Interviewer: The target is a Sel1 repeat family protein from Pseudomonadaceae: MRTLNVSSFIFGLAIHCAPVFASTLSPAAEQHYEQARSSLEQAQQMLADSKGFSAGKLEVVIDNANAELQKATELGHPAAAFFQARLILNMPGSDTEKRSQACSLLESWAEKGFVAAAVMNFRKCDRSYLRFDDASPEHQAVLRALSSSLAGSDPAQAHYPFPQDASQCFGAGATEIVALSQAQFRAEAEYILGSTQQPEDADTAKRLVAWLDASADHGCQMAMDPRPFLRKLSGNQ

The starting binder is a nanobody, numbered sequentially along its chain, as is the target: QVQLVESGGGLVQAGGSLRLSCAASGSTFSPPLMGWYRQAPGKQRELVAAISYDGSIDYADSVKGRFTLSRDNAKNTVYLQMNSLKPEDTAVYYCNVRYYYRYWGQGTQVTVSS

Here is the predicted structure of the unmutated complex.
């Protein structure tokens, strides 16, 4: 209770002009999001407690988080949409309709500049790429969403970092979850754009090198490996 | 340059099992995508299973429930456990690895006799 007045006072006076909160999110949207994050933290504590959780109690806490994420998402909260989609897409046995809706939500936010949503859309929703079908309309739509997410301001900038499951640029393994900044998510997106298209000719290879150069400049060590090969195909060296 | 070494093929009775493996070398980074294709005589090469760096897997419908794909990112190796084999599974199995380019193994023969 006593910290509420200090946070509200400072937030209302000093942070009211902060560029991230300029007219885009209601206090209700932010409150629902914060409630959801509290419930997700509670779920993590329960999973870490080897003697103290029940499957039924965990399910209730996760359902509460989902309900609050849904409310925040309906109010236009980009970070809530990210966590809502992540819960659905990481949950074994999620039905096809919920997964499709989660993927559409991520694609929509990616097109609005949310790069973390674009990266998750690729990782969790691009099934044609998993079948090595680079030319499919589905993979091409994912690539367009990634490009769009890099072109403008990020609507979720104030809520970074976000968790990335199995980051190739910044993670150590397939099960590692790494909290990535916006800049690090940009490097992931640039790496995906440079590494998931065929270098069929010199012009294509040149575009892919440009993406990998940008990714490497943003700290992605994975982007360094393919560059000599692609530079040769592009005619640059 | 990426090189692929495949192993584990052979002749097996229907209902039997085989385990294929494919190790990628020539890069210190784990490939974003690893998997297996197969090609039966007179047929086009088809995807069997693929696994991404994060462990997401896609199986061809014809092998779901019988085949299990896994990868070891530390060794850049993909494994295909094939159970309940049928004569229709007879094919040359090709390892496929995706970085910025698709790399193919030489193929390993799997023959399932009835």
């Amino acid at each position: 209770m006593r910290t509420l007045n200090v946070s509200s006072f400072i937030f209302g006076l000093a942070i009211h002009c902060a560029p991230v909160f300029a007219s885009t999110l209601s206090p209700a949207a932010e409150q629902h999001y914060e409630q959801a994050r509290s419930s997700l933290e509670q779920a993590q504590q329960m999973l870490a407690d080897s003697k103290g959780f029940s499957a039924g109690k965990l399910e209730v806490v996760i359902d509460n988080a989902n309900a609050e994420l849904q409310k925040a998402t309906e109010l236009g909260h980009p970070a809530a949409a990210f966590f809502q989609a992540r819960l659905i897409l990481n949950m074994p046995g999620s039905d096809t309709e919920k997964r499709s809706q989660a993927c559409s939500l991520l694609e929509s936010w990616a097109e609005k500049g949310f790069v973390a949503a674009a990266v998750m859309n690729f990782r969790k929703c691009d099934r044609s790429y998993l079948r090595f079908d680079d030319a499919s309309p589905e993979h091409q739509a994912v690539l367009r969403a990634l490009s769009s997410s890099l072109a403008g301001s990020d609507p979720a900038q104030a809520h970074y970092p976000f968790p990335q499951d199995a980051s190739q640029c910044f993670g150590a393994g397939a099960t590692e979850i790494v909290a990535l900044s916006q800049a690090q998510f940009r490097a992931e997106a640039e790496y995906i754009l440079g590494s998931t298209q065929q270098p069929e000719d010199a012009d294509t290879a040149k575009r892919l090198v440009a993406w990998l150069d940008a990714s490497a400049d943003h700290g992605c060590q994975m982007a360094m490996d393919p560059r000599p090969f692609l530079r040769k195909l592009s005619g640059n060296q | 340059q990426v090189q692929l070494v495949e192993s584990g093929g052979g002749l097996v009775q229907a209902g039997g099992s085989l385990r294929l493996s494919c190790a990628a070398s020539g890069s210190t980074f784990s490939p974003p995508l690893m998997g297996w294709y197969r090609q039966a005589p007179g047929k086009q090469r088809e995807l069997v299973a693929a696994i991404s760096y994060d462990g997401s897997i896609d199986y061809a419908d014809s092998v779901k429930g019988r085949f299990t794909l896994s990868r070891d990112n530390a060794k850049n190796t993909v494994y295909l456990q094939m159970n309940s084999l049928k004569p229709e599974d007879t094919a040359v199995y090709y390892c496929n690895v995706r970085y910025y380019y698709r790399y193919w193994g030489q193929g390993t023969q799997v023959t399932v006799s009835s």

Designer: All structures and outcomes here are model predictions, so experiments might show something different.

Interviewer: The first variant is Asn96→Leu, in the binder's CDR3, where the asparagine rests against the target's Phe132. Does it disrupt association?

Designer: No, association is predicted to improve, and this variant becomes the reference, the design to beat. Leucine also lies against Phe132, although the binder's Tyr37 loses contact with that ring. A nonpolar side chain probably suits an aromatic neighbor better than an amide, which sheds water when buried.

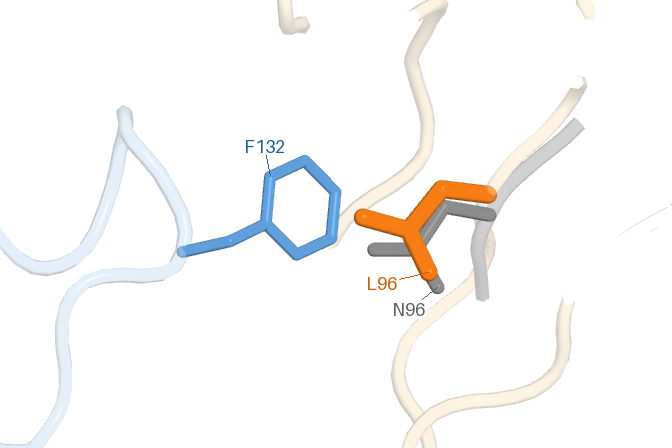
Asn96→Leu beside Phe132, with the old side chain in gray, the new one in orange and the target in blue. In every panel, a dashed line is a polar contact in that particular model; only those that persist from model to model count as bonds in the text.

Interviewer: Arg102, also in CDR3, hydrogen-bonds to the backbone of the target's Phe132. Gain, loss or no change from Arg102→Pro?

Designer: A predicted loss, so arginine stays. Proline makes no lasting contact with the target, and a new contact between the binder's Tyr100 and the target's Ser195 does not compensate. Proline cannot donate a hydrogen bond, and its ring may also constrain the loop.

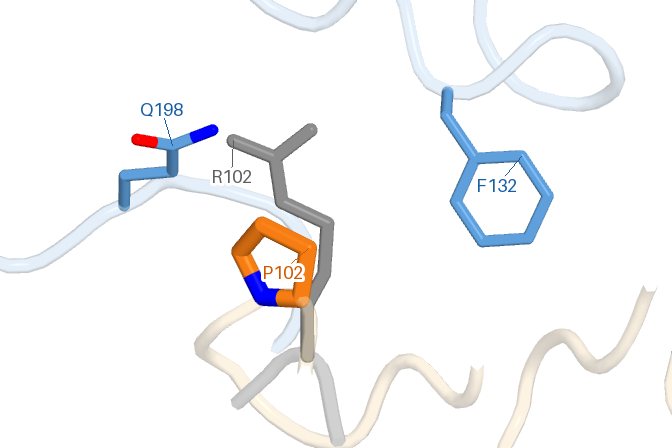
Arg102→Pro, with the target's Phe132 and Gln198.

Interviewer: Back at the binder's position 96, leucine sits against the target's Phe132. Is Leu96→Val harmful or helpful?

Designer: Neither, according to the model, and leucine is kept. Valine still meets Phe132, and the binder's Tyr37 regains its contact there. Nonpolar character seems to matter more than exact size.

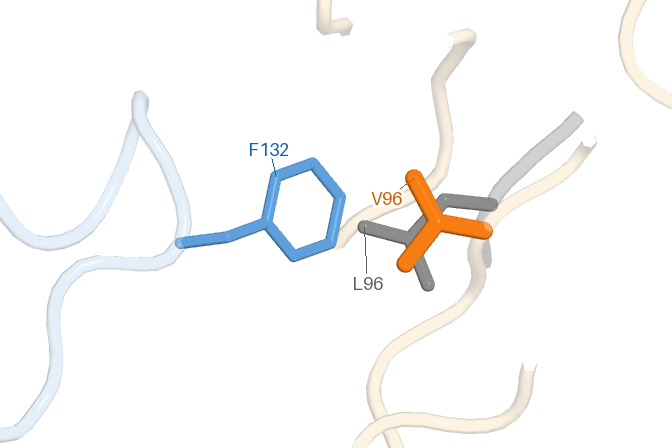
Leu96→Val, with the target's Phe132.

Interviewer: Gly35, in CDR1, only grazes the target's Phe132. How would Gly35→Leu affect engagement?

Designer: It is predicted to weaken engagement, so glycine remains. Leucine reaches the target's Tyr129 and Phe132, and a few new contacts form nearby. But the binder's Leu33 comes away from the target's Tyr129 and Leu130, and its Ser27 loses a hydrogen bond to the target's Asp225. The added bulk probably shifts how the binder sits.

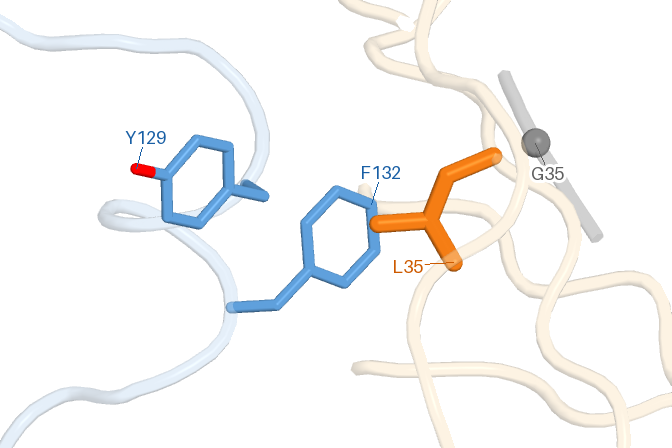
Gly35→Leu, with the target's Tyr129 and Phe132.

Interviewer: Does Gly35→Met, replacing that same glycine at the edge of Phe132, disrupt association?

Designer: Yes, severely in the prediction, and the reference stands. The model cannot place this binder with confidence, so there are no contacts to interpret. Taken with the leucine result, it suggests there is little room here for a large side chain, even a flexible one.

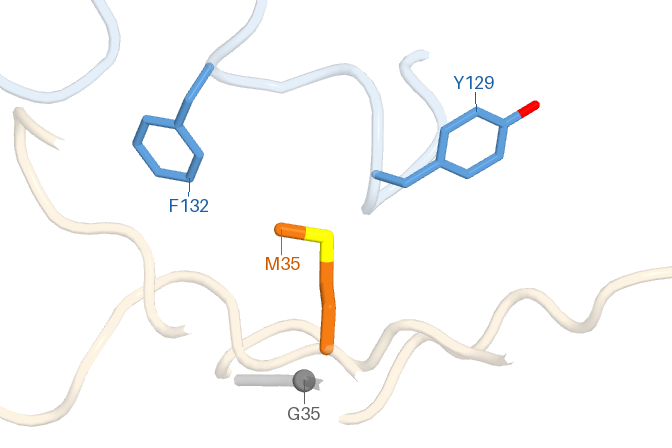
Gly35→Met, with the target's Tyr129 and Phe132.

Interviewer: Pro32, in CDR1, leans on the target's Gln168. Gain, loss or no change from Pro32→Asn?

Designer: A computed gain, making this the new reference, with Leu96 and Asn32 together. Asparagine hydrogen-bonds to Gln168, and the binder's Arg98 gains a hydrogen bond to the backbone of the target's Gln197. The amide suits a polar partner, though releasing proline's hold on the backbone could also contribute.

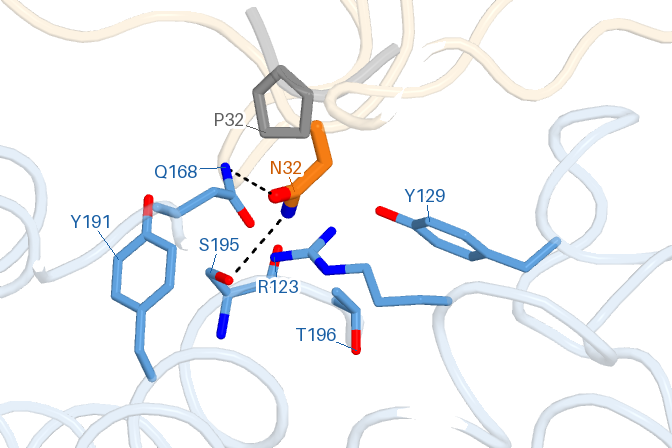
Pro32→Asn, with target residues including Gln168, Tyr191 and Ser195.

Interviewer: On this reference, Leu96→Asn restores the binder's original residue where leucine meets the target's Phe132. Harmful or helpful?

Designer: Harmful, the model suggests, so leucine stays. Asparagine still touches Phe132, but the binder's Arg98 loses contact with the target's Tyr129 and Thr196. A salt bridge appears between the binder's Asp58 and the target's Arg127 without making up the difference. Again, Phe132 seems to prefer a nonpolar neighbor.

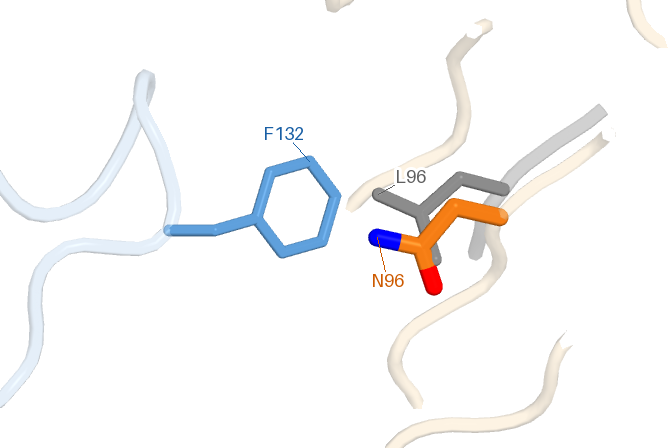
Leu96→Asn, with the target's Phe132.

Interviewer: Ala50, in CDR2, nestles against the target's Leu130 and Phe132. What would Ala50→Val do to engagement?

Designer: It is predicted to weaken it greatly, and alanine is retained. Valine touches both residues, but the binder's Leu47 loses Phe132 and its Arg98 loses the bond to the target's Gln197 backbone. The spot is probably so snug that two extra methyl groups push the partners out of register.

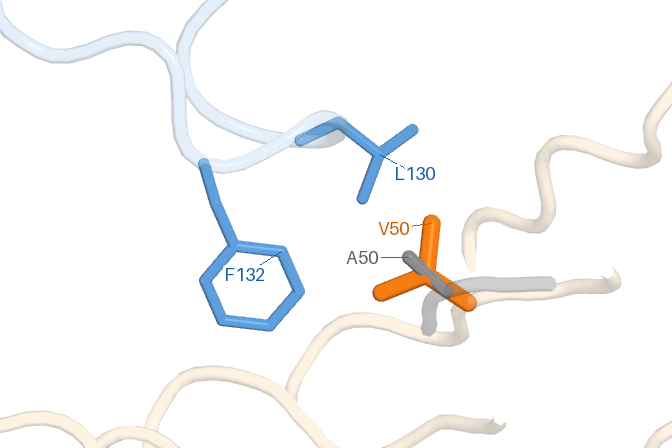
Ala50→Val, with the target's Leu130 and Phe132.

Interviewer: The binder's Arg102 now has a salt bridge to the target's Asp134 as well as its bond to the Phe132 backbone. Does Arg102→Pro disrupt association in this setting?

Designer: Yes, and the predicted loss is large, so arginine stays. Proline merely brushes the target's Gln198. The binder's Leu47 also parts from Phe132, and its Arg98 from the target's Thr196 and Gln197. Giving up a charge pair along with the hydrogen bond may explain why the cost exceeds the earlier one.

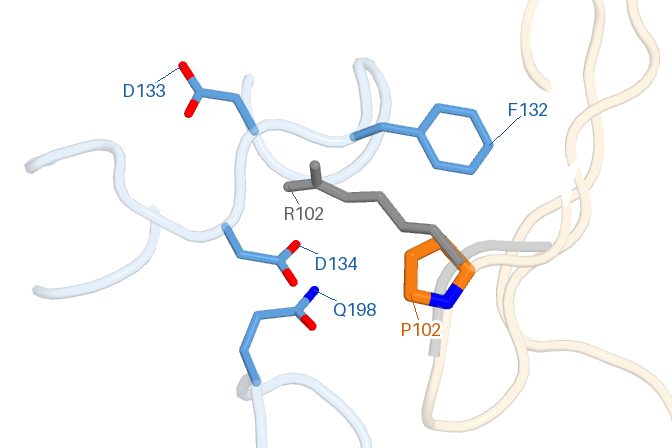
Arg102→Pro, with the target's Phe132, Asp133, Asp134 and Gln198.

Interviewer: The binder's Asn32 hydrogen-bonds to the target's Gln168. Gain, loss or no change from Asn32→Tyr?

Designer: Essentially no predicted change, and asparagine is kept. Tyrosine spreads across the target's Phe122, Arg123, Tyr129 and Gln168, while the binder's Arg98 loses its bond to the target's Gln197 backbone. Broader packing plausibly offsets the lost hydrogen bonds, so this position has more than one workable solution.

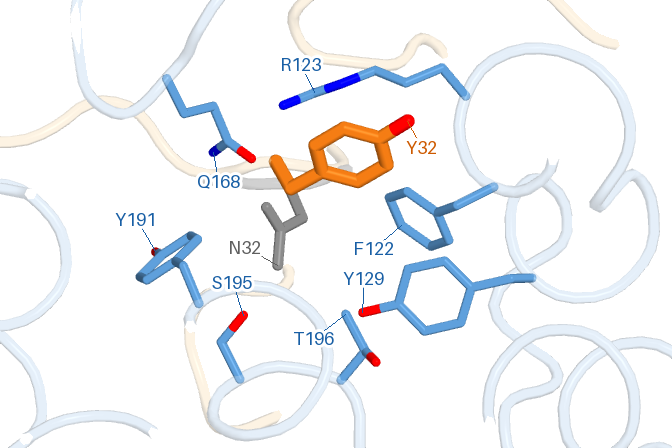
Asn32→Tyr, with target residues including Phe122, Arg123, Tyr129 and Gln168.

Interviewer: Ser56, in CDR2, makes only glancing contact with the target's Leu130. Is Ser56→Gln harmful or helpful?

Designer: Helpful, by the prediction, and Gln56 joins Leu96 and Asn32 in the new reference. Glutamine lightly touches the target's Arg99, Arg123, Lys124, Arg127 and Leu130, while the binder's Arg98 loses contact with the target's Tyr129. A longer, neutral polar side chain may suit that basic patch, but such faint contacts do not really explain the gain.

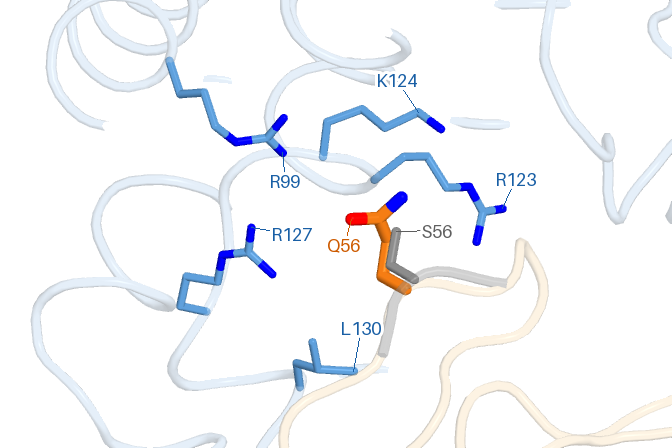
Ser56→Gln, with the target's Arg99, Arg123, Lys124, Arg127 and Leu130.

Interviewer: Ser30, in CDR1, just skims the target's Gln168 and Met222. How would Ser30→Arg alter engagement?

Designer: Modelled engagement stays about the same, so serine remains. Arginine lies against both residues. Its backbone hydrogen-bonds to the target's Gln168 and Tyr191, and it also bonds to the backbones of Gln168 and Gly171. The binder's Phe29 gains contacts too, but leaves Met222, and its Asn32 loses a bond to the target's Ser195 backbone. Those losses, plus the cost of immobilizing a long side chain, may cancel the gains.

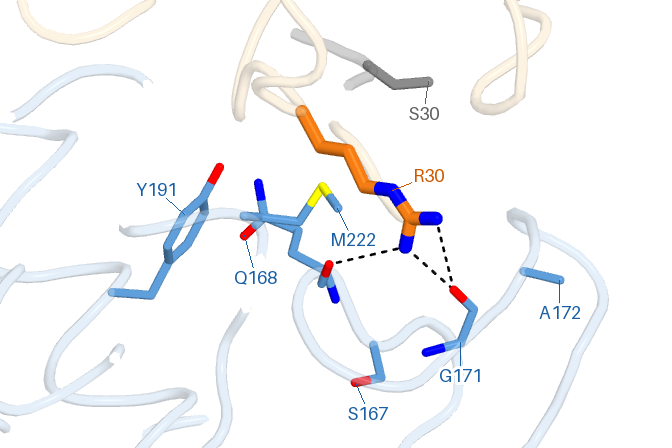
Ser30→Arg, with target residues including Gln168, Gly171, Tyr191 and Met222.

Interviewer: With Gln56 in place, the binder's Leu96 still rests on the target's Phe132. Does Leu96→Asn disrupt association here?

Designer: Yes, predicted association suffers, and leucine is kept. Asparagine maintains the contact, but the binder's Arg102 loses its salt bridge to the target's Asp134. The side effects differ between backgrounds while the preference for leucine holds, which points to the local chemistry at Phe132.

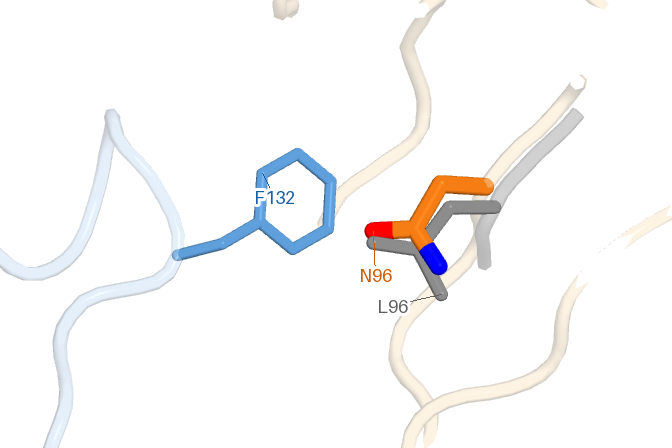
Leu96→Asn in the Gln56 background, with the target's Phe132.

Interviewer: Tyr101, in CDR3, lies against the target's Pro199 and Phe229. Gain, loss or no change from Tyr101→Gly?

Designer: No appreciable change is predicted, and tyrosine stays. Glycine has no persistent contact with the target, so the ring's packing apparently contributes little overall. The contacts alone do not show why.

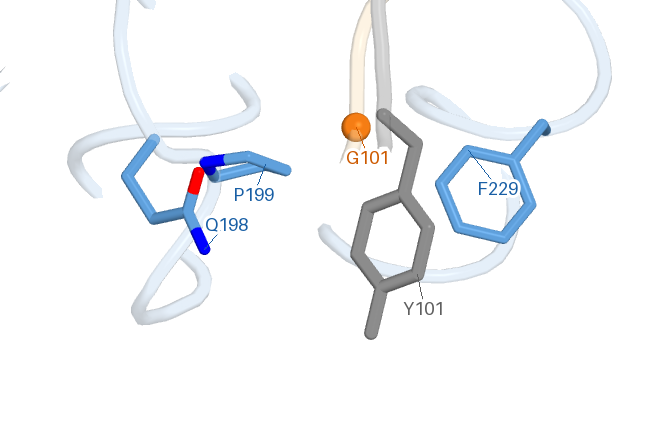
Tyr101→Gly, with the target's Gln198, Pro199 and Phe229.

Interviewer: Which design comes out best overall?

Designer: The one carrying Pro32→Asn, Ser56→Gln and Asn96→Leu, which is predicted to bind far better than the start, with a confidently modelled interface: QVQLVESGGGLVQAGGSLRLSCAASGSTFSPNLMGWYRQAPGKQRELVAAISYDGQIDYADSVKGRFTLSRDNAKNTVYLQMNSLKPEDTAVYYCLVRYYYRYWGQGTQVTVSS

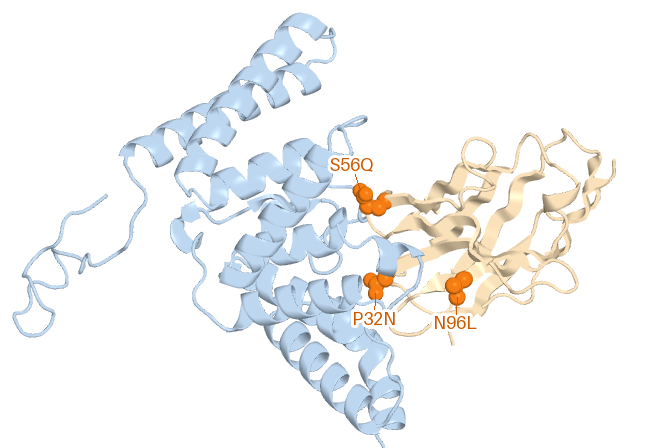
The final complex, with the target in pale blue, the binder in pale orange and the side chains that differ from the start as orange spheres.

Interviewer: So what does this target want from a binder?

Designer: The predictions favor a close, largely nonpolar cradle for the target's Phe132, lined by the binder's Leu33, Tyr37, Leu47, Ala50 and Leu96. Position 96 does well with leucine or valine, while positions 35 and 50 do best as glycine and alanine among the residues tried.

Around that core, they favor arginine at binder position 102, which holds the target's Phe132 backbone and Asp134. The binder's Arg98 also pairs with Asp134, and its Asp54 and Asp58 with the target's Lys124 and Arg131. Its Phe29 and Tyr100 cover the target helix running from Gln221 to Phe229. None of those five residues is varied, so their importance is inferred from contacts alone.

Binder position 32 can take asparagine or tyrosine beside the target's Gln168, and position 56 prefers glutamine to serine. Positions 30 and 101 tolerate the changes tried. The predictions argue against bulk at 35 or 50, asparagine at 96 and proline at 102, and against assuming that more contacts mean a better design.